Interviewer: The target is toxin YoeB from the Patescibacteria group: MELRFTTSFEAEHKKITRGNDPLKRKIKKQLRLLLANINHPSLRLHKLASGLFWSISIDKSVRALIIIEKEWIYVYHIGKHEDVY

The starting nanobody, numbered sequentially along its chain, is: EVQLVESGGGVVQPGGSLRLSCAASGFAFSLADLYWYRQAAGIERELIASIDYFDTPKYVDSVKGRFTISRDNSENTMYLQMNSLRAEDTGLYYCATYVPRGPRGILVWGQGTLVTVSS

Structure prediction before any mutation:
């Protein structure tokens, strides 16, 4: 199981982490947890109503949207809670 | 445009050291998995080292313990520290990465930097 980042995630990541190295580290930490144990409580994993994305928690205000495939987890979006739902 | 520019190659005696650099631009460097390949005369390119998004290095057996891959996300630069060089390390060294084009991305690499280990 490995990660793939989409171009939309890359752009959003650059924007949200500008001048915010702690957030860069927290994103990396949560993505490491996702690969190690997708059921880890800090991820607060849940499927969105649209049925396409799962959401994971980065911190209190920031979430990432993912698609889970057999060999890959695609990280599509990242942003503040109100911006990604 | 994705660009990868290798540098730091040269002529060195067996047992010597070189540090290769790969200057990168045109992609999200800090999110990328990065690779070093080498090509000796008459042989296909071989992957020798990689470093993933989590900064986890991997090496082929022939270089393990002698070569160290690293990266500096603040400088968009990857490195290969090569110690205890041997004649069989002679070759053209390429850095490479996947870029997101289509569902799986494509592998992109630079022009290479020549390493010659001569006694």
């Amino acid at each position: 199981m490995e990660l793939r980042f989409t171009t939309s995630f890359e752009a959003e990541h650059k924007k949200i982490t500008r001048g915010n190295d702690p957030l860069k580290r927290k994103i990396k930490k949560q993505l490491r947890l996702l690969l190690a144990n997708i059921n880890h409580p800090s991820l607060r994993l849940h499927k969105l109503a649209s049925g396409l994305f799962w959401s994971i928690s980065i911190d209190k205000s920031v979430r990432a949207l993912i698609i889970i495939e057999k060999e890959w987890i695609y990280v599509y979006h990242i942003g503040k809670h109100e911006d990604v739902y | 445009e994705v660009q990868l520019v290798e540098s730091g190659g040269g002529v060195v005696q067996p047992g010597g050291s070189l540090r290769l650099s790969c200057a990168a631009s045109g992609f999200a460097f800090s999110l990328a998995d990065l690779y070093w390949y080498r090509q000796a005369a008459g042989i296909e390119r071989e992957l020798i080292a990689s470093i993933d998004y989590f900064d986890t290095p991997k090496y082929v057996d022939s270089v393990k313990g002698r070569f160290t891959i690293s990266r500096d996300n603040s400088e968009n630069t990857m490195y290969l520290q090569m110690n205890s060089l041997r004649a069989e390390d002679t070759g053209l060294y390429y850095c490479a990465t996947y870029v997101p084009r289509g569902p799986r991305g494509i592998l992109v690499w630079g022009q290479g930097t020549l390493v010659t280990v001569s006694s």

Designer: All structures and binding outcomes here are computer predictions, not measurements.

Interviewer: The first round changes the binder's A to L at position 28, F to W at 54, P to S at 103 and R to L at 104. How is binding affected?

Designer: Very negatively, in the prediction. No reliable pose emerges. The original F54 rests against target L3, K28, L31, R32 and L35, where tryptophan may be too bulky, but four simultaneous substitutions obscure the cause.

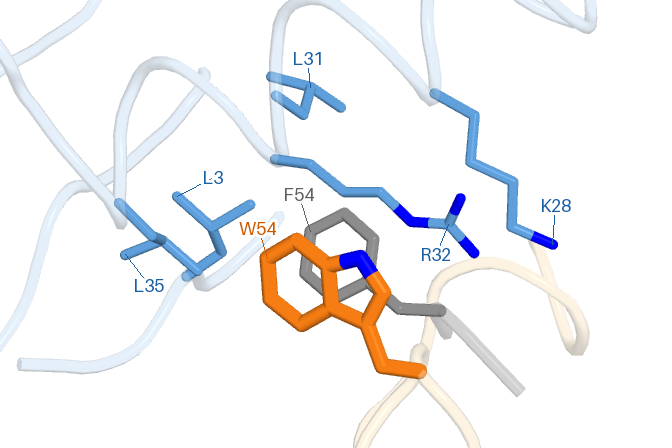
F to W at position 54 beside target L3, K28, L31, R32 and L35, with the old side chain gray, the new orange and the target blue. Here and below, any dashes link polar atoms that lie close in one sampled model; the discussion ignores those that don't recur across predictions.

Interviewer: With only F to L at position 54, does the binder gain or lose affinity?

Designer: It loses much of its predicted affinity and cannot be placed with confidence. Leucine is still hydrophobic, so this patch probably needs the broad, flat ring too.

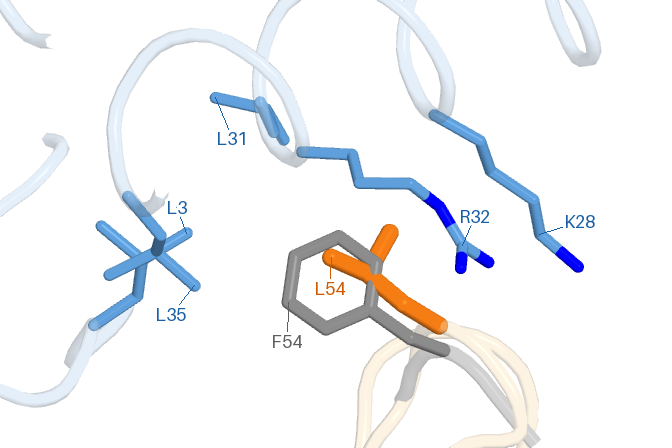
F to L at position 54, with target L3, K28, L31, R32 and L35.

Interviewer: What is the impact of A to N at position 28, Y to F at 53, F to Y at 54 and R to E at 104?

Designer: Strongly negative, the model suggests, with no dependable pose. Binder Y53, which lies against target F5, K28 and L31, loses a hydroxyl, while F54 gains one beside the target's leucines. Either might hurt, but neither is isolated.

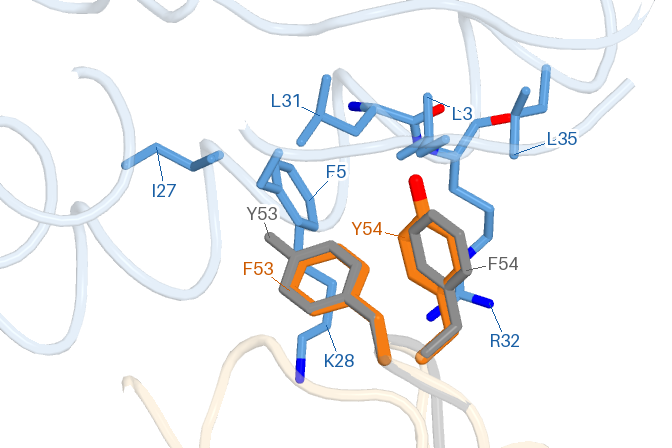
Y to F at position 53 and F to Y at 54, overlaid on the earlier pose near target F5, K28 and L31.

Interviewer: Could S to Q at position 30 cost the binder some grip?

Designer: No, the predicted grip stays about the same. Serine makes no lasting contact, and glutamine only grazes target H13 and K24. The starting design remains the current lead.

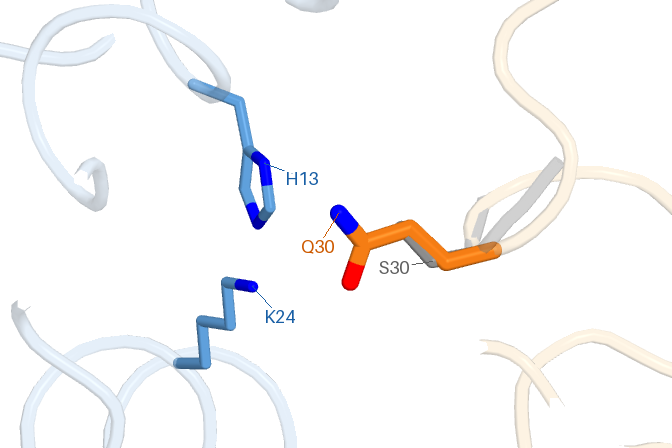
S to Q at position 30, with target H13 and K24.

Interviewer: Take S to D at position 30, L to R at 31, Y to F at 53 and F to T at 54. Tighter or looser?

Designer: Far looser, as modelled, and the pose is uncertain. Binder L31 normally nestles against target F5, F9, E10 and H13. Placing a charge by those rings while removing the binder's F54 ring plausibly disrupts both hydrophobic contacts.

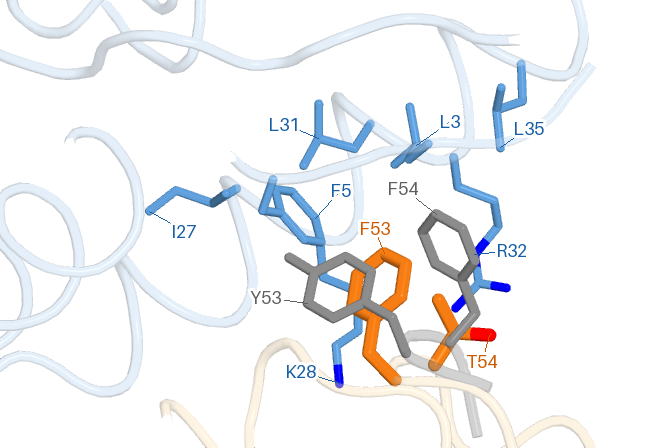
Y to F at position 53 and F to T at 54, overlaid on the earlier pose near target F5, K28 and L35.

Interviewer: Choose a label for A to N at position 28, T to D at 56, P to R at 103 and G to R at 105: beneficial, detrimental or neutral.

Designer: Beneficial, by prediction, and this becomes the current lead. In CDR2, D56 forms a salt bridge with target R32 where threonine had no stable contact, and F54 adds a backbone hydrogen bond to that arginine. N28 only brushes target E10, H13 and K14, R103 has no steady partner, and R105 leans on target R4 despite their like charges. The bridge is an appealing explanation, but no substitution can take sole credit.

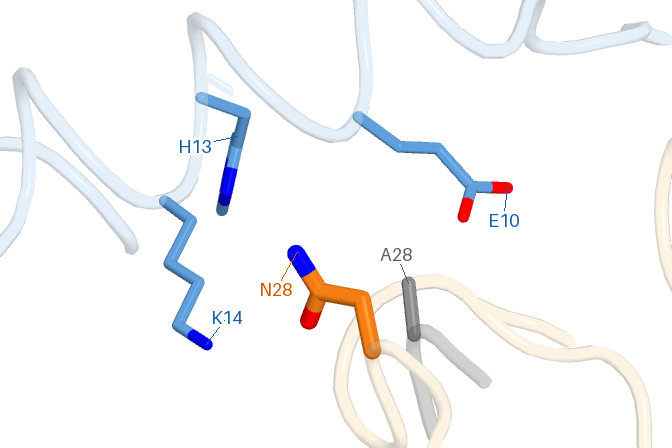
A to N at position 28, with target E10, H13 and K14.

Interviewer: How does Y to L at position 53 affect binding?

Designer: Predicted binding falls sharply. Leucine keeps the contact with target F5 and the backbone hydrogen bond to K28, but loses the packing against target K28 and L31. Binder D55 also loses its salt bridge to K28, so the ring may help position that lysine.

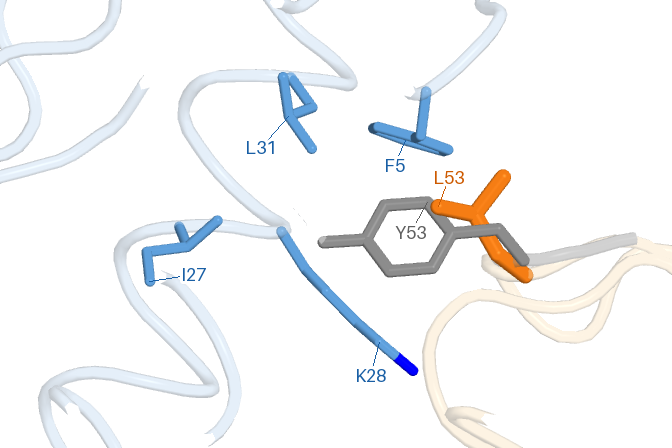
Y to L at position 53, with target F5, I27, K28 and L31.

Interviewer: Does Y to I at position 53 gain or lose affinity?

Designer: It is predicted to lose heavily, leaving no trustworthy pose. A branched aliphatic side chain again seems a poor replacement for the ring in this CDR2 position.

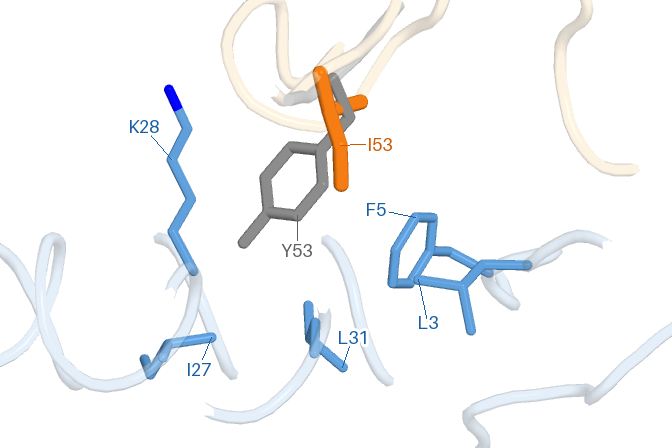
Y to I at position 53, with target F5, K28 and L31.

Interviewer: How would you describe N to A at position 28, Y to I at 53, R to I at 103 and R to S at 105?

Designer: Most likely very negative for binding. I53 lacks tyrosine's packing against target K28 and L31, and the binder's D55 bridge disappears. Binder D33 and Y98 pick up contacts with target R4, apparently without compensating.

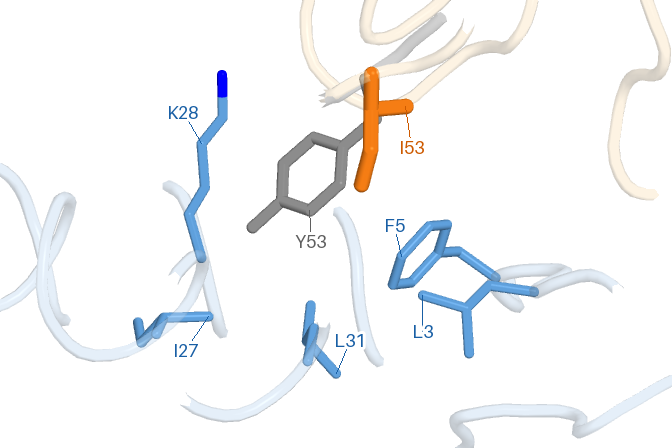
Y to I at position 53, near target L3, F5, I27, K28 and L31.

Interviewer: Could L to E at position 107 loosen the grip?

Designer: No, the computed grip tightens, and the substitution is kept. Neither residue at this CDR3 position holds a target contact. Elsewhere, binder N28 now settles against target E10 and hydrogen bonds to its backbone and to H13, so the benefit may be indirect.

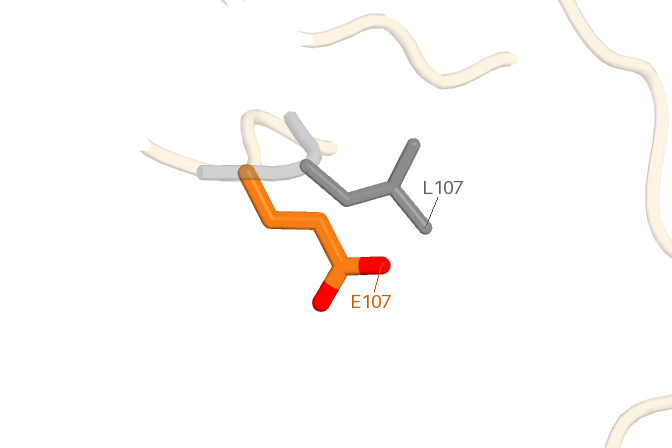
L to E at position 107, with no target residue close enough to draw.

Interviewer: Next come N to A at position 28, Y to I at 53, R to P at 103 and R to T at 105. Tighter or looser than the current lead?

Designer: Much looser in the prediction, with no settled pose. In the current lead, R103 now bridges to target E69 and lies against Y74 and Y76. This variant removes that arginine, the N28 amide and the Y53 ring, so several losses probably add up.

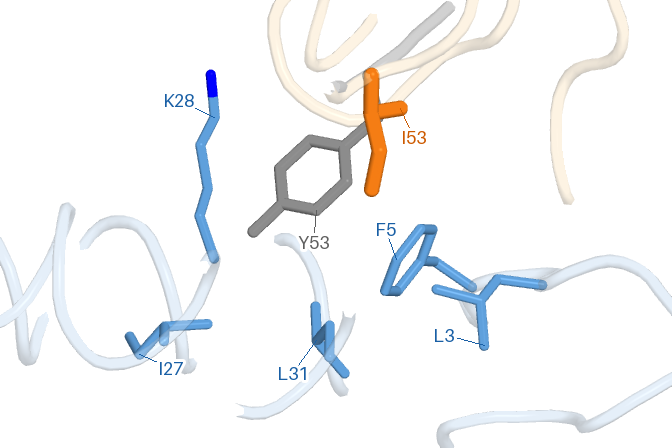
Y to I at position 53, beside target F5, K28 and L31.

Interviewer: Is R to D at position 104 beneficial, detrimental or neutral?

Designer: Beneficial, as computed, and it joins the current lead. Neither residue steadily touches the target, so contacts don't explain it. Reducing the positive charge between binder R103 and R105 might help the loop.

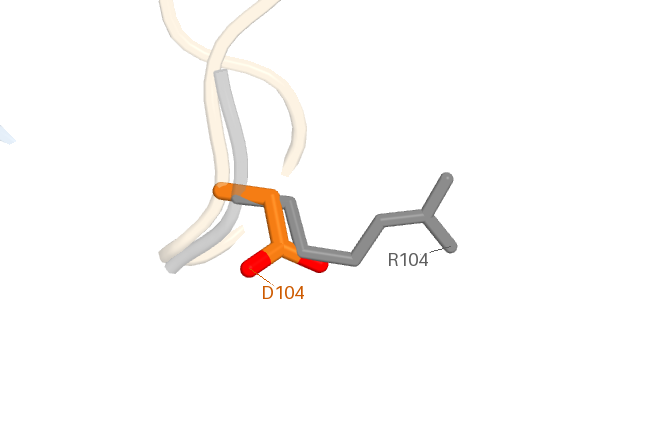
R to D at position 104, with no target residue close enough to draw.

Interviewer: How is binding affected by Y to N at position 53?

Designer: Very negatively, the model predicts, and it finds no convincing pose. Small, polar asparagine presumably cannot cover target F5, K28 and L31 as tyrosine does.

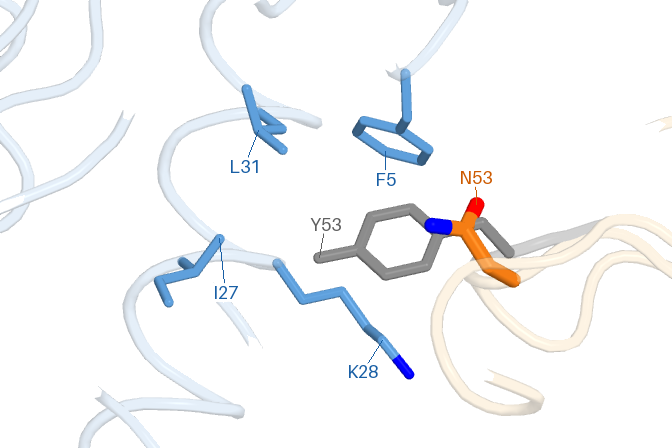
Y to N at position 53, overlaid on the earlier pose near target F5, I27, K28 and L31.

Interviewer: Does L to I at binder position 31 gain or lose affinity?

Designer: It gains predicted affinity and is carried forward. This CDR1 residue still meets target F5, F9, E10 and H13, while binder P100 shifts its packing from target T7 to F5. Branching nearer the backbone may simply fit better.

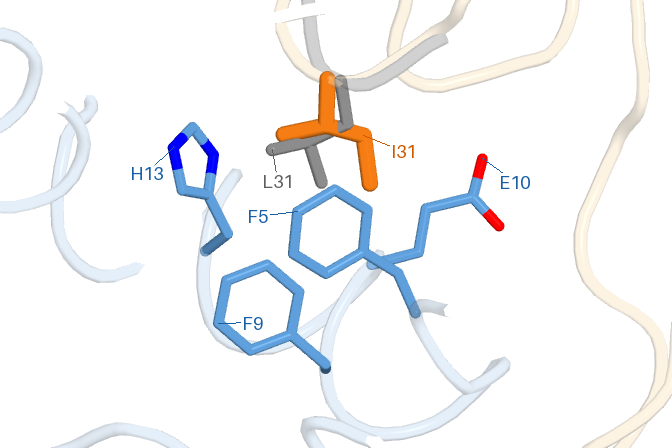
L to I at position 31, with target F5, F9, E10 and H13.

Interviewer: What is the impact of R to Y at position 103?

Designer: Negative, most likely, so arginine stays. Tyrosine keeps the packing and hydrogen bond with target Y76, but loses Y74 and the salt bridge to E69. That site seems to suit a long, positively charged side chain.

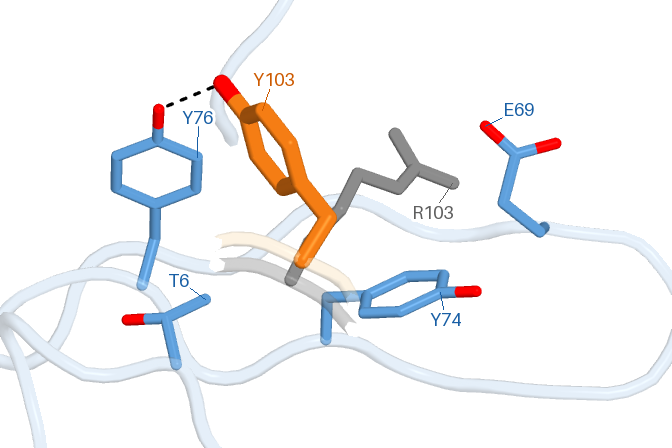
R to Y at position 103, with target T6, E69, Y74 and Y76.

Interviewer: Could S to N at position 30, I to M at 31, Y to W at 53 and R to N at 105 cost some grip?

Designer: Yes, the modelled grip loosens greatly. W53 keeps tyrosine's packing partners but not its hydrogen bond to the target's K28 backbone. M31 loses target E10, and binder N28 loses its hydrogen bonds. New polar contacts with target E2, R4 and F5 apparently fall short of replacing them.

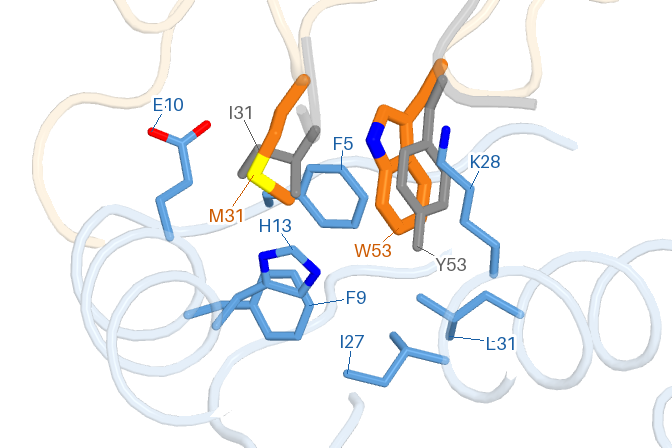
Y to W at position 53 and I to M at 31, with target F5, F9, E10, H13, K28 and L31.

Interviewer: And N to G at position 28, I to L at 31, D to S at 56 and R to G at 103: tighter or looser?

Designer: Far looser, by prediction. Binder L31 keeps the same neighbours, but S56 and G103 give up the salt bridges to target R32 and E69. G28 retains only a backbone hydrogen bond to target E10. This suggests that the polar contacts around the hydrophobic centre matter collectively.

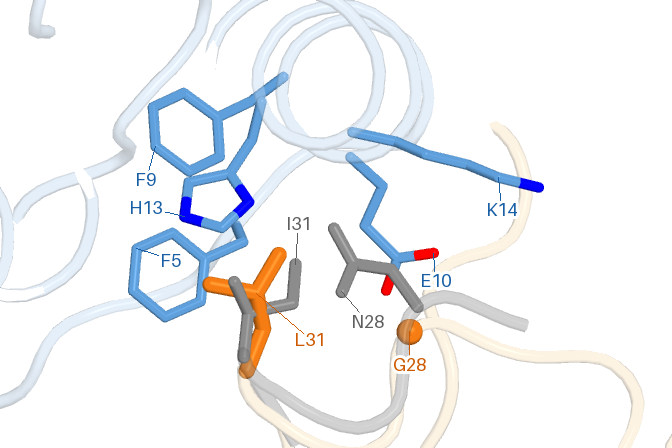
I to L at position 31 and N to G at 28, with target F5, F9, E10, H13 and K14.

Interviewer: Which design is best overall?

Designer: The current lead, carrying N28, I31, D56, R103, D104, R105 and E107. It has a confidently modelled interface and is predicted to bind far better than the start: EVQLVESGGGVVQPGGSLRLSCAASGFNFSIADLYWYRQAAGIERELIASIDYFDDPKYVDSVKGRFTISRDNSENTMYLQMNSLRAEDTGLYYCATYVPRGRDRIEVWGQGTLVTVSS

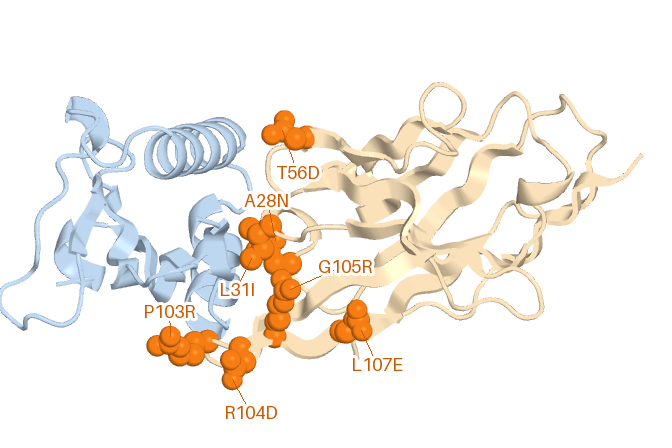
The final complex, with the target pale blue, the binder pale orange and side chains that differ from the start as orange spheres.

Interviewer: What does this target want from a binder?

Designer: The predictions favor a closely fitted hydrophobic centre: binder I31 against target F5 and F9, Y53 against target F5, K28 and L31, and F54 against target L3, L31 and L35. Around it, they favor an amide at 28 to hydrogen bond with target E10 and H13, acids at 55 and 56 for target K28 and R32, and arginine at 103 for target E69, Y74 and Y76. The backbones of binder P100 and G102 hold target T7, and acids at 104 and 107 help without steady contact.

Avoid stripping away those polar partners and, above all, replacing Y53 or F54. Every variant that alters either, alone or in combination, is predicted to bind far worse.